Fitting a minibinder to the loops of a Jeotgalibacillus phosphatase

The surface this binder covered in its models was a polar patch made mostly of loops, on a protein-tyrosine-phosphatase from Jeotgalibacillus. At its center lay the cysteine-to-arginine motif that enzymes of this family use to cradle phosphate, with lysines, aspartates and glutamates scattered around the rim. Every structure here was computed, and every verdict on binding came from a prediction about the interface, with nothing measured at the bench.

The target sequence: MTKNYQPLLDQHIWIGGANDAVEANTNEQIDIIFDLRSENQETNTPANRVHLPITDDAAHQDESVKQAVEKVKEAVDEKKKVYFHCSGGKNRTGTLAAALLLEYKKASTVDDAVEKAKAIRPAISPKPEMIDVLRRLYPTNA

The starting minibinder, 94 residues long: MDELEKRFYDRLKKSIDYLEMLLKGEMDEDDIDEFGDNLVAMAKIYVKYKNDPKYKDVIELIRENLLISAREFLEKLGNAQGQLMEKILKIVEN

Here is the predicted structure of the unmutated complex.
Amino acid sequence: MTKNYQPLLDQHIWIGGANDAVEANTNEQIDIIFDLRSENQETNTPANRVHLPITDDAAHQDESVKQAVEKVKEAVDEKKKVYFHCSGGKNRTGTLAAALLLEYKKASTVDDAVEKAKAIRPAISPKPEMIDVLRRLYPTNA
Amino acid sequence: MDELEKRFYDRLKKSIDYLEMLLKGEMDEDDIDEFGDNLVAMAKIYVKYKNDPKYKDVIELIRENLLISAREFLEKLGNAQGQLMEKILKIVEN
């Protein structure tokens, strides 16, 4: 059986799409599910779901990614298992995955981080706007 | 133009691009969510600035795009964000 979600950091962070969150939660014993979507408020969400939106609003976009990185790191520091997702697990999920690889020094440049994230999850495809966010947040790694 | 008006035109351009993708059948799940997010953002801009003569031209373009985009979203994507699109239509049709 092929899983459609992937480990980003062994024993701590898993990533995927919205449709795979229940499977990941059950199989990996996820402590926190971070939902990166802005407006997708679902009824009957799991009790461990936390809304952590990554926005495209120019005034808040960089901070939304920075906050998402900080919240995931906080959970990992507390020894929690994390799953994060957007809808398809390609754009916003890929952006946060690349940012975390940079934060944990698993990649040396933004381009390297995106390539490594794609090697883990081939569906990852941050849009140019999100690449620009990463370059602004990690200017020494650009 | 000022920085705020530039942001309004950037939102409008993004919406026009998403609408084109929708009409061509080229949207994935992330594109759909992001299109919806941008439409909500433009609806908020419309509500806040619809009576400000400084931005009259771009606000009317935003209104026109919201009408078309929300209707096409409902027609082609069905239940995806349907309640939000209906709310947007009520806002701009008044």
């Amino acid at each position: 059986m092929t899983k459609n979600y992937q480990p980003l950091l062994d024993q701590h962070i898993w990533i995927g799409g919205a449709n795979d969150a229940v499977e990941a939660n059950t199989n990996e014993q996820i402590d926190i599910i971070f939902d990166l979507r802005s407006e997708n408020q679902e009824t009957n969400t799991p009790a461990n779901r936390v809304h952590l939106p990554i926005t495209d609003d120019a005034a808040h976009q960089d901070e939304s990614v920075k906050q998402a990185v900080e919240k995931v790191k906080e959970a990992v520091d507390e020894k929690k298992k994390v799953y994060f997702h957007c809808s398809g697990g390609k754009n916003r999920t890929g952006t946060l995955a690349a940012a975390l690889l940079l934060e944990y020094k698993k990649a040396s440049t933004v381009d390297d981080a995106v390539e490594k994230a794609k090697a883990i999850r081939p569906a990852i495809s941050p849009k140019p706007e999100m690449i620009d966010v990463l370059r602004r947040l990690y200017p020494t790694n650009a | 133009m000022d920085e705020l008006e530039k942001r309004f035109y950037d939102r409008l351009k993004k919406s026009i691009d998403y609408l084109e993708m929708l009409l061509k059948g080229e949207m994935d799940e992330d594109d759909i969510d992001e299109f919806g997010d941008n439409l909500v953002a433009m609806a908020k801009i419309y509500v806040k600035y619809k009576n400000d003569p400084k931005y009259k031209d771009v606000i009317e373009l935003i209104r026109e795009n919201l009408l078309i985009s929300a209707r096409e979203f409902l027609e082609k994507l069905g239940n995806a964000q349907g309640q939000l699109m209906e709310k947007i239509l009520k806002i701009v049709e008044n």

The binder presented an acidic stretch to this patch. Its Asp28, in a loop, formed a salt bridge with the target's Lys90, and its second helix followed with Glu29, Asp30, Asp31, Asp33, Glu34 and Asp37, facing the target's Ser87 to Arg92 segment and nearby Lys127. From the first helix, the binder's Arg11 and Lys14 paired with the target's Asp56, and Lys14 also reached the target's Glu129.

A script chose the mutations, all of them in the binder. Each design was built on the best one so far, called the template, and compared with it.

D31Y was predicted to be severely damaging. Asp31, on the second helix, had formed a salt bridge with the target's Lys127, whereas the tyrosine design could not be placed on the target with confidence. Tyrosine is bulky and neutral, so a lost charge pair and a poor fit were both plausible causes. The starting design remained the template.

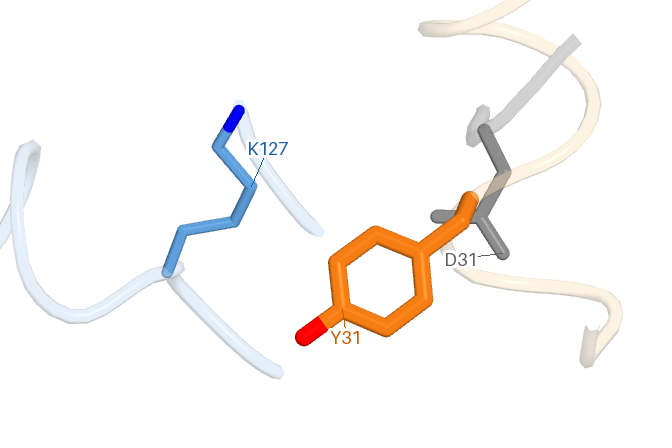
D31Y beside the target's Lys127, with the old side chain in gray, the new one in orange and the target in blue. The close-ups each come from a single predicted structure, whose polar contacts are dashed; a bond that most other predictions lack is treated as absent in the text.

D33K scored far below the template. Asp33 had rested against the target's Ser87 and hydrogen bonded to it, but with lysine there the model found no reliable binding arrangement. A long, positive side chain was probably a poor match for a spot close to the target's Arg37 and Arg92.

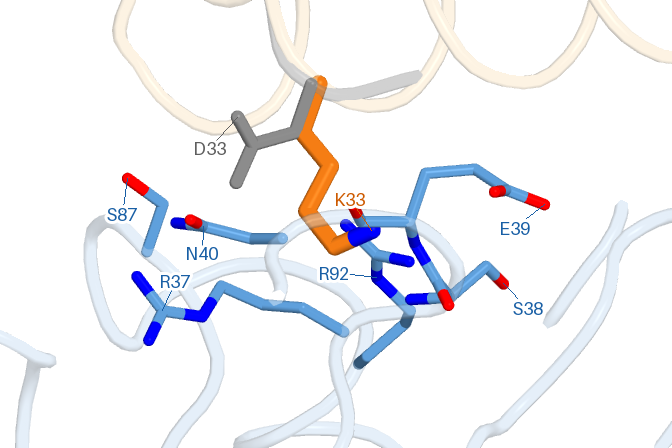
D33K laid onto the earlier design's pose, with the target's Arg37, Ser87 and Arg92 among the residues shown.

With D37W, binding was predicted to diminish sharply. The binder's Asp37, one helical turn further along, had formed a salt bridge with the target's Arg92 while sitting near the like-charged Glu39. Tryptophan removed both the attraction and the repulsion, added a large rigid ring, and left the binder's placement uncertain. Any relief from moving a negative charge away from Glu39 apparently fell well short of the cost.

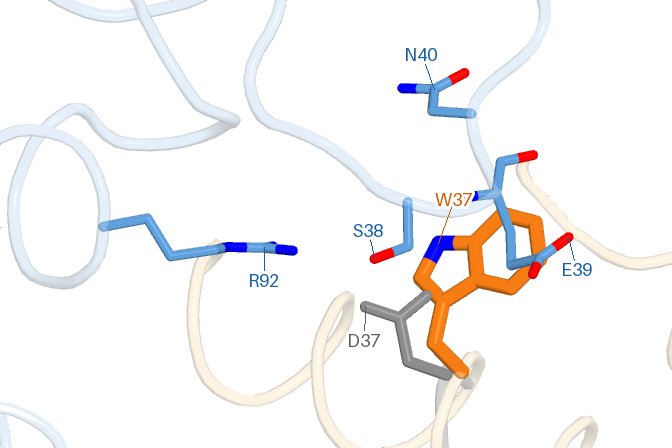
D37W laid onto the earlier design's pose, near the target's Ser38, Glu39, Asn40 and Arg92.

D37E was predicted to be advantageous. Glutamate kept the salt bridge to the target's Arg92, and it also settled against Ser38 and hydrogen bonded to that residue's backbone. The close approach to the target's Glu39 was no longer seen. Elsewhere, the binder's Glu29 gained a hydrogen bond to the target's Asn19 and contact with Gly88. One extra methylene seemed to give the same negative charge enough reach to serve two partners. This design became the template.

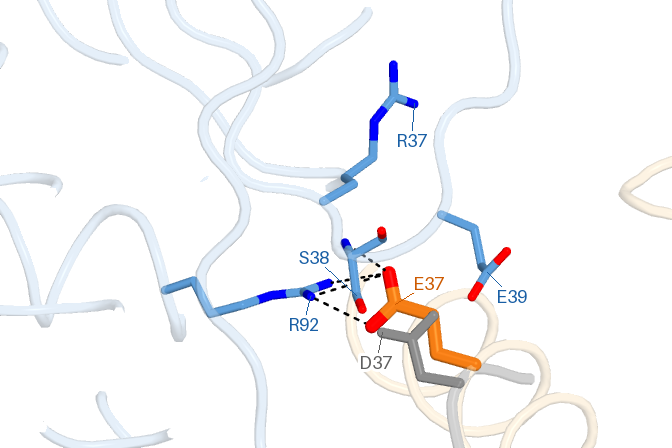
D37E among the target's Arg37, Ser38, Glu39 and Arg92.

L74E was predicted to be tolerated, scoring about level with the template. Position 74 lay on the binder's third helix, and neither leucine nor glutamate made lasting contact with the target. That probably explained why trading a hydrophobic side chain for a charged one mattered so little to the interface. The mutation was not kept.

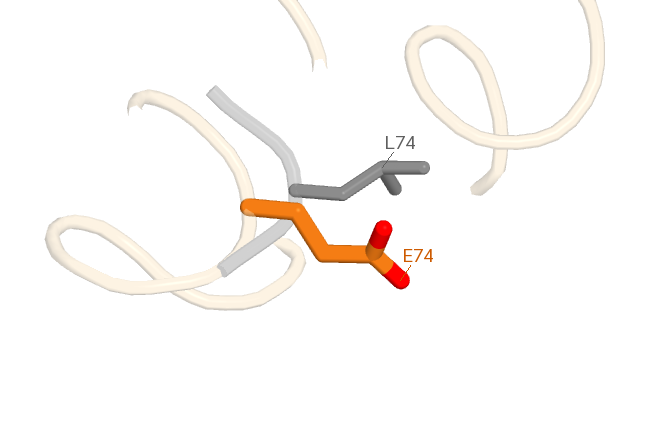
L74E, with no target residue close enough to be drawn.

D30S was predicted to diminish binding drastically. Asp30 had nestled against the target's Gly88 and Asn91 and hydrogen bonded to the backbone of Gly88, Lys90 and Asn91. The serine design yielded no trustworthy complex. A loop that points several backbone NH groups inward is a natural home for an anion, and the carboxylate had probably been acting as a stand-in for phosphate. A short, neutral hydroxyl would be a poor substitute.

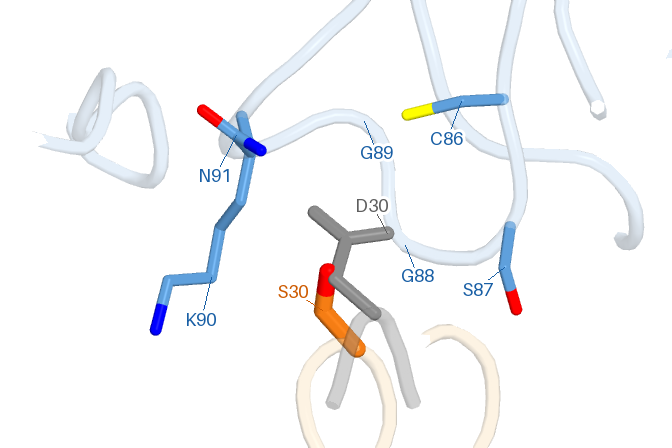
D30S at the target loop running from Cys86 to Asn91.

The double mutation D30H/E34Y also landed far below the template. Besides giving up Asp30's hold on the loop backbone, it removed Glu34, which had hydrogen bonded to the target's Asn91, lain against Arg92 and formed salt bridges with Arg92 and Lys127. With rings in place of both carboxylates, no dependable pose emerged. The blame could not be divided, although D30S had shown that losing Asp30 alone could be this costly.

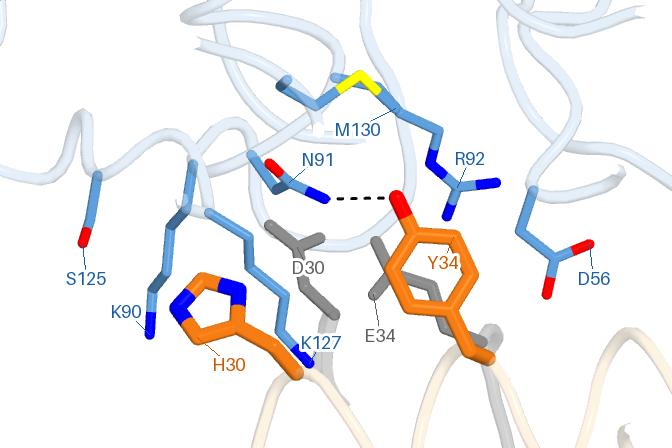
D30H/E34Y with nearby target residues, including Lys90, Asn91, Arg92 and Lys127.

For D31P, the prediction was heavy damage. The salt bridge from Asp31 to the target's Lys127 disappeared, proline made no persistent contact in its place, and the binder's Glu29 lost its hydrogen bond to the target's Asn19. Proline can disturb a helix, but it is often accepted in the first turn. What it shared with tyrosine was the lack of a negative charge, which made the missing salt bridge the simpler explanation for both.

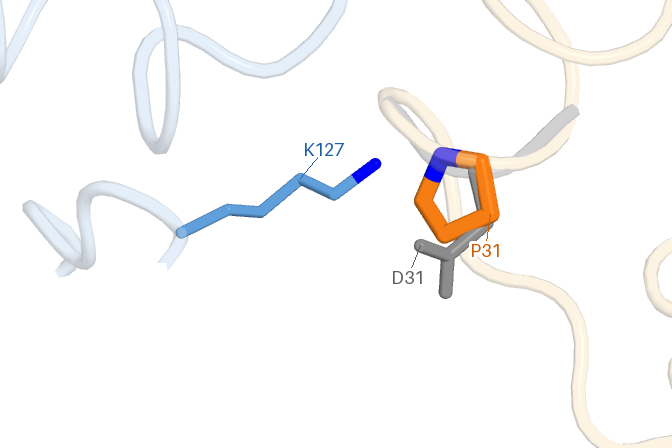
D31P next to the target's Lys127.

R7M left predicted binding essentially unchanged. In this template, Arg7 on the first helix had no consistent contact with the target, and methionine made none either. With no interaction evidently lost or gained, the template kept its arginine.

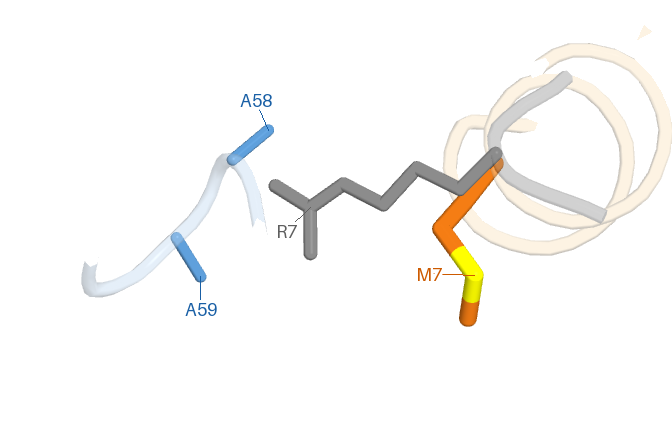
R7M near the target's Ala58 and Ala59.

E37N scored far below the template. Glu37 had linked the target's Ser38 backbone and Arg92, whereas asparagine only grazed Ser38, Glu39 and Arg92. Other contacts loosened too: the binder's Glu29 came away from the target's Gly88, and its Asp33 from the target's Arg37 and Ser87. Asparagine is about as long as the original aspartate but uncharged, so hydrogen bonding ability alone did not appear to be enough here.

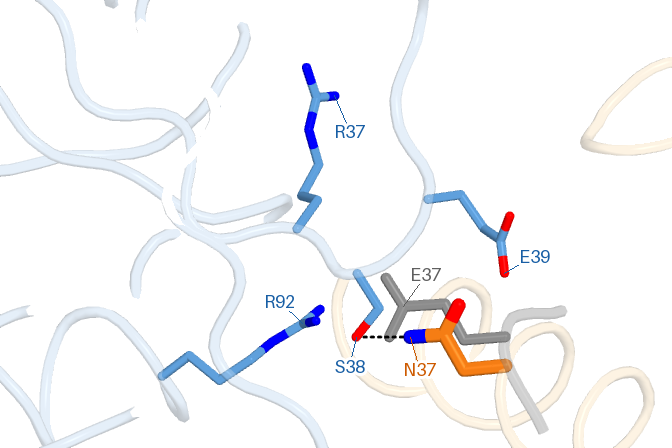
E37N facing the target's Arg37, Ser38, Glu39 and Arg92.

D33S was predicted to boost binding. In the template, Asp33 had pressed against the target's Arg37 and Ser87 and formed a salt bridge with Arg92, while serine made only faint contact with them. The gains came elsewhere, as the binder's Lys14 hydrogen bonded to the backbone of the target's Asp56 and its Lys44 formed a salt bridge with the target's Glu39.

Giving up a salt bridge can pay if the site is crowded. The binder's Glu34 and Glu37 already engaged Arg92, so a smaller, neutral residue may have eased repulsion among the acids and let the binder seat better. That reading also fitted the poor showing of the much longer lysine. Ser33 joined Glu37 in the template.

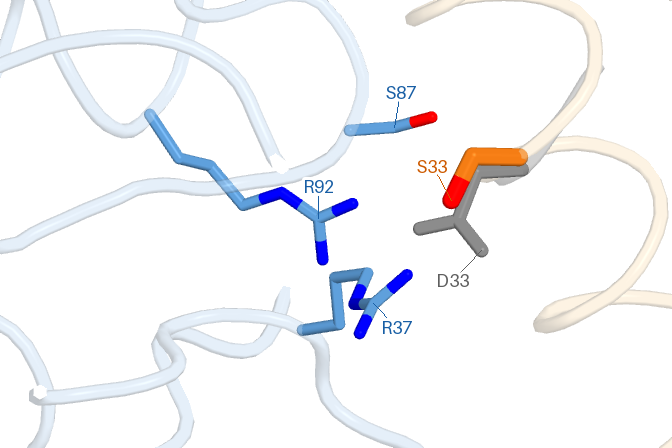
D33S near the target's Arg37, Ser87 and Arg92.

E29Y was predicted to be damaging. Glu29, at the start of the second helix, had hydrogen bonded to the target's Ser87 and lain against both Ser87 and Gly88. Tyrosine still touched Ser87 and bonded to it through the binder's backbone, but the Gly88 contact was gone. A flexible, acidic side chain seemed to suit this edge of the loop better than an aromatic ring. The template was unchanged.

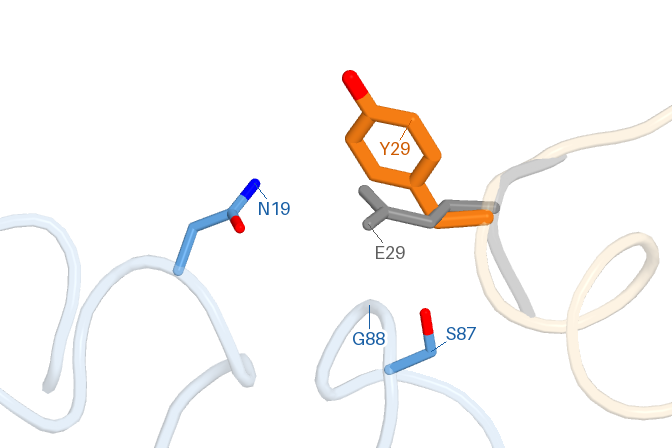
E29Y beside the target's Asn19, Ser87 and Gly88.

L4K/E29L scored below the template as well. Position 4, on the first helix, stayed clear of the target with either residue. Leucine at 29 kept the contacts with the target's Ser87 and Gly88 and bonded to Ser87 through its backbone. The binder's Asp30 gained a hydrogen bond to the Ser87 backbone, while its Lys14 lost the one to the backbone of the target's Asp56. Both replacements at 29 had removed a carboxylate, hinting that it mattered more than touching Gly88, though an effect of L4K could not be excluded.

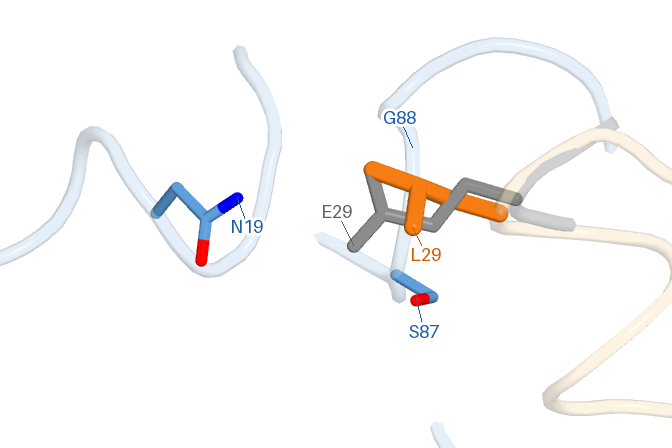
E29L with the target's Asn19, Ser87 and Gly88.

Q83F/L84D came out above the template. Neither original residue, both in a binder loop, had held any stable contact with the target. Phe83 now lay against the target's Gln41, while Asp84 stayed out of the interface. In addition, the binder's Gln81 hydrogen bonded to the target's Ser87, and its Arg7 came to rest on the target's Ala59. An aromatic ring offers a broad face for a glutamine to lie against, and the loop may also have shifted, but neither mutation was tested alone. Both were carried into the new template.

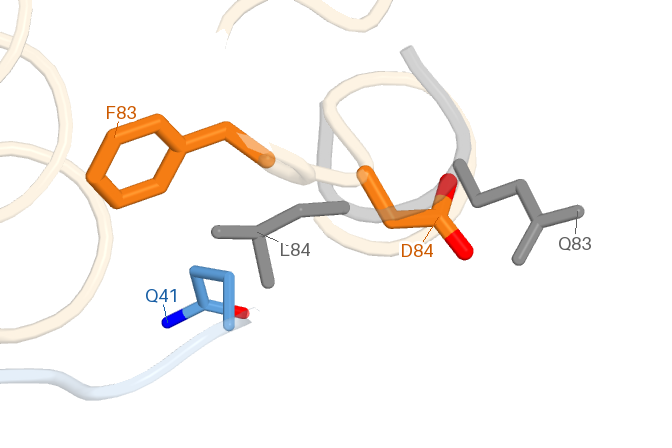
Q83F/L84D near the target's Gln41, with the old binder laid onto the new pose.

D31R was predicted to diminish binding. Aspartate's salt bridge to the target's Lys127 gave way to an arginine that only brushed Asn91 and Lys127. The binder's Tyr18 picked up a hydrogen bond to Lys127, but its Arg11 and Lys14 both lost their salt bridges to the target's Asp56. The result again suggested that Lys127 favored an acidic partner. Charge reversal cost less than tyrosine or proline had, but those were tested on earlier templates, so the drops were not directly comparable. Asp31 stayed.

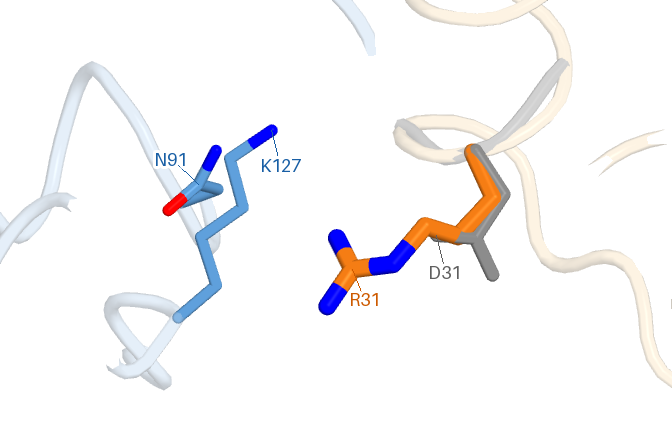
D31R near the target's Asn91 and Lys127.

The prediction for K14H was that it would be tolerated, with about the same score as the template. Lys14 had formed salt bridges with the target's Asp56 and Glu129 and hydrogen bonded to the Asp56 backbone. Histidine gave these up, but still lay against Asp56 and made a hydrogen bond to Glu129. A polar side chain able to reach both acids was apparently sufficient. With no clear gain, the template retained lysine.

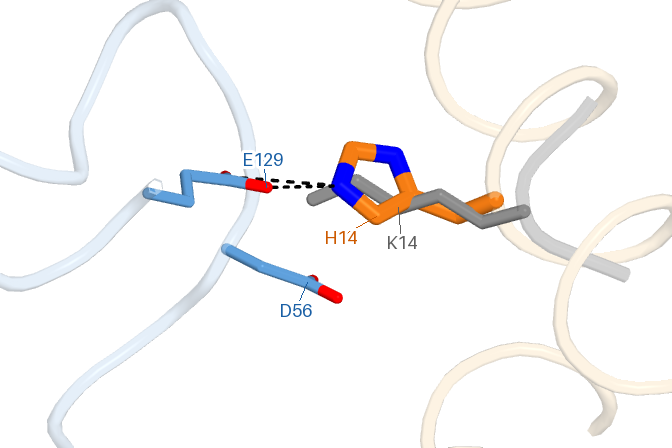
K14H with the target's Asp56 and Glu129.

E34H scored below the template. Histidine preserved glutamate's hydrogen bond to the target's Asn91 and its contact with Arg92, but not the salt bridges to Arg92 and Lys127. The binder's Lys14 also lost its salt bridge to the target's Asp56. Since the other contacts at position 34 survived, the negative charge was probably what the site missed, and Glu34 was kept.

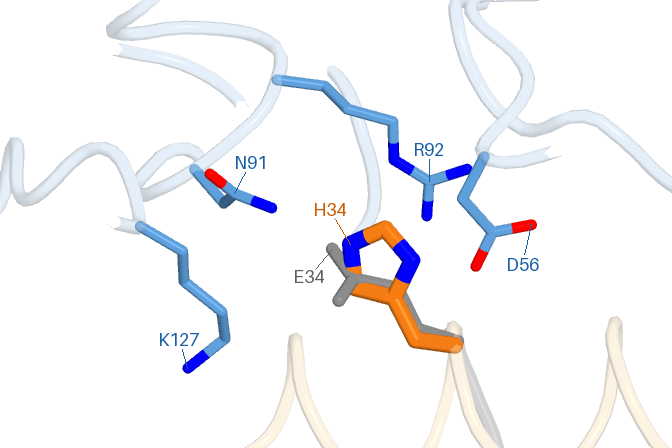
E34H among the target's Asp56, Asn91, Arg92 and Lys127.

E37H was predicted to be strongly damaging. In this template, Glu37 had lain along the target's Arg37, Ser38 and Glu39, hydrogen bonded to both the backbone and side chain of Ser38, and formed a salt bridge with Arg92. Histidine managed only contact with Ser38 and a hydrogen bond to Glu39. The binder's Val40 and Lys44 also lost their hold on the target's Glu39, and its Arg7 left the target's Ala59. Like tryptophan and asparagine, histidine offered Arg92 no negative charge, the likeliest common cause.

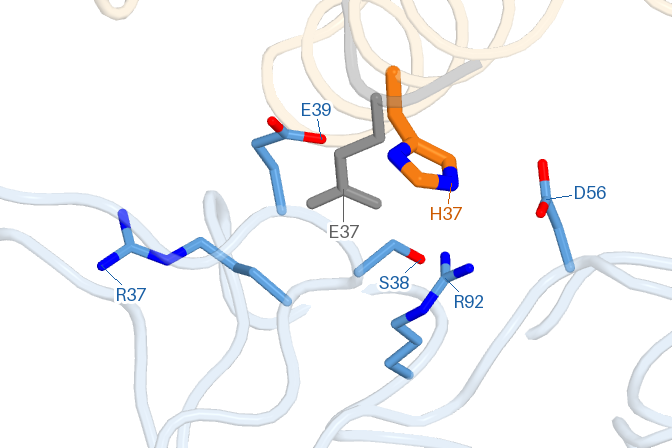
E37H surrounded by the target's Arg37, Ser38, Glu39, Asp56 and Arg92.

The best design overall was therefore the template carrying D33S/D37E/Q83F/L84D. It scored far above the starting binder, and its interface was predicted with confidence.

Its sequence: MDELEKRFYDRLKKSIDYLEMLLKGEMDEDDISEFGENLVAMAKIYVKYKNDPKYKDVIELIRENLLISAREFLEKLGNAQGFDMEKILKIVEN

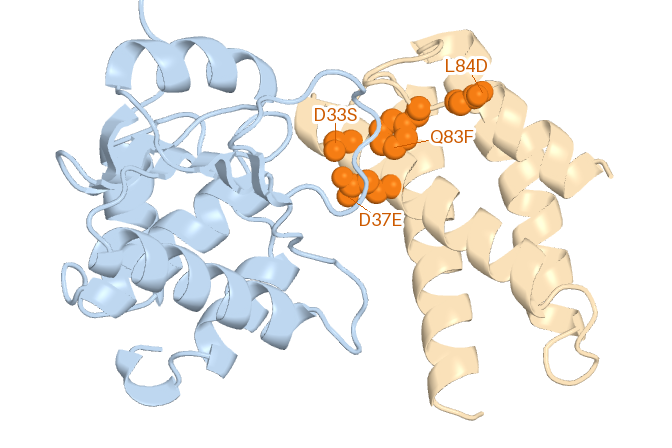
The whole final complex, with the target in pale blue, the binder in pale orange and the side chains that differ from the start as orange spheres.

For this target, the predictions favored a set of precisely placed carboxylates on the binder's second helix. Asp30 sat in the target's Gly88 to Asn91 backbone pocket, Asp31 paired with Lys127, Glu34 spanned Arg92 and Lys127, and Glu37 had the length to join Arg92 to Ser38. Glutamate was also preferred at 29, on less clear evidence. Position 33 did best with a small, neutral serine, which in the final model hydrogen bonded to the target's Arg92.

Around that core, the favored design matched charges at the rim. The binder's Arg7 and Arg11 met the target's Asp57 and Asp56, its Lys44 met Glu39, and its Asp28 met Lys90, though the value of these pairs was not tested directly. Position 14 accepted lysine or histidine against the target's Asp56 and Glu129, and the Phe83/Asp84 pair was favored, with the ring on the target's Gln41. The changes the predictions argued against were neutral or positive replacements for the acids at 30, 31, 34 and 37, hydrophobic or aromatic residues at 29, and a long, positive side chain at 33.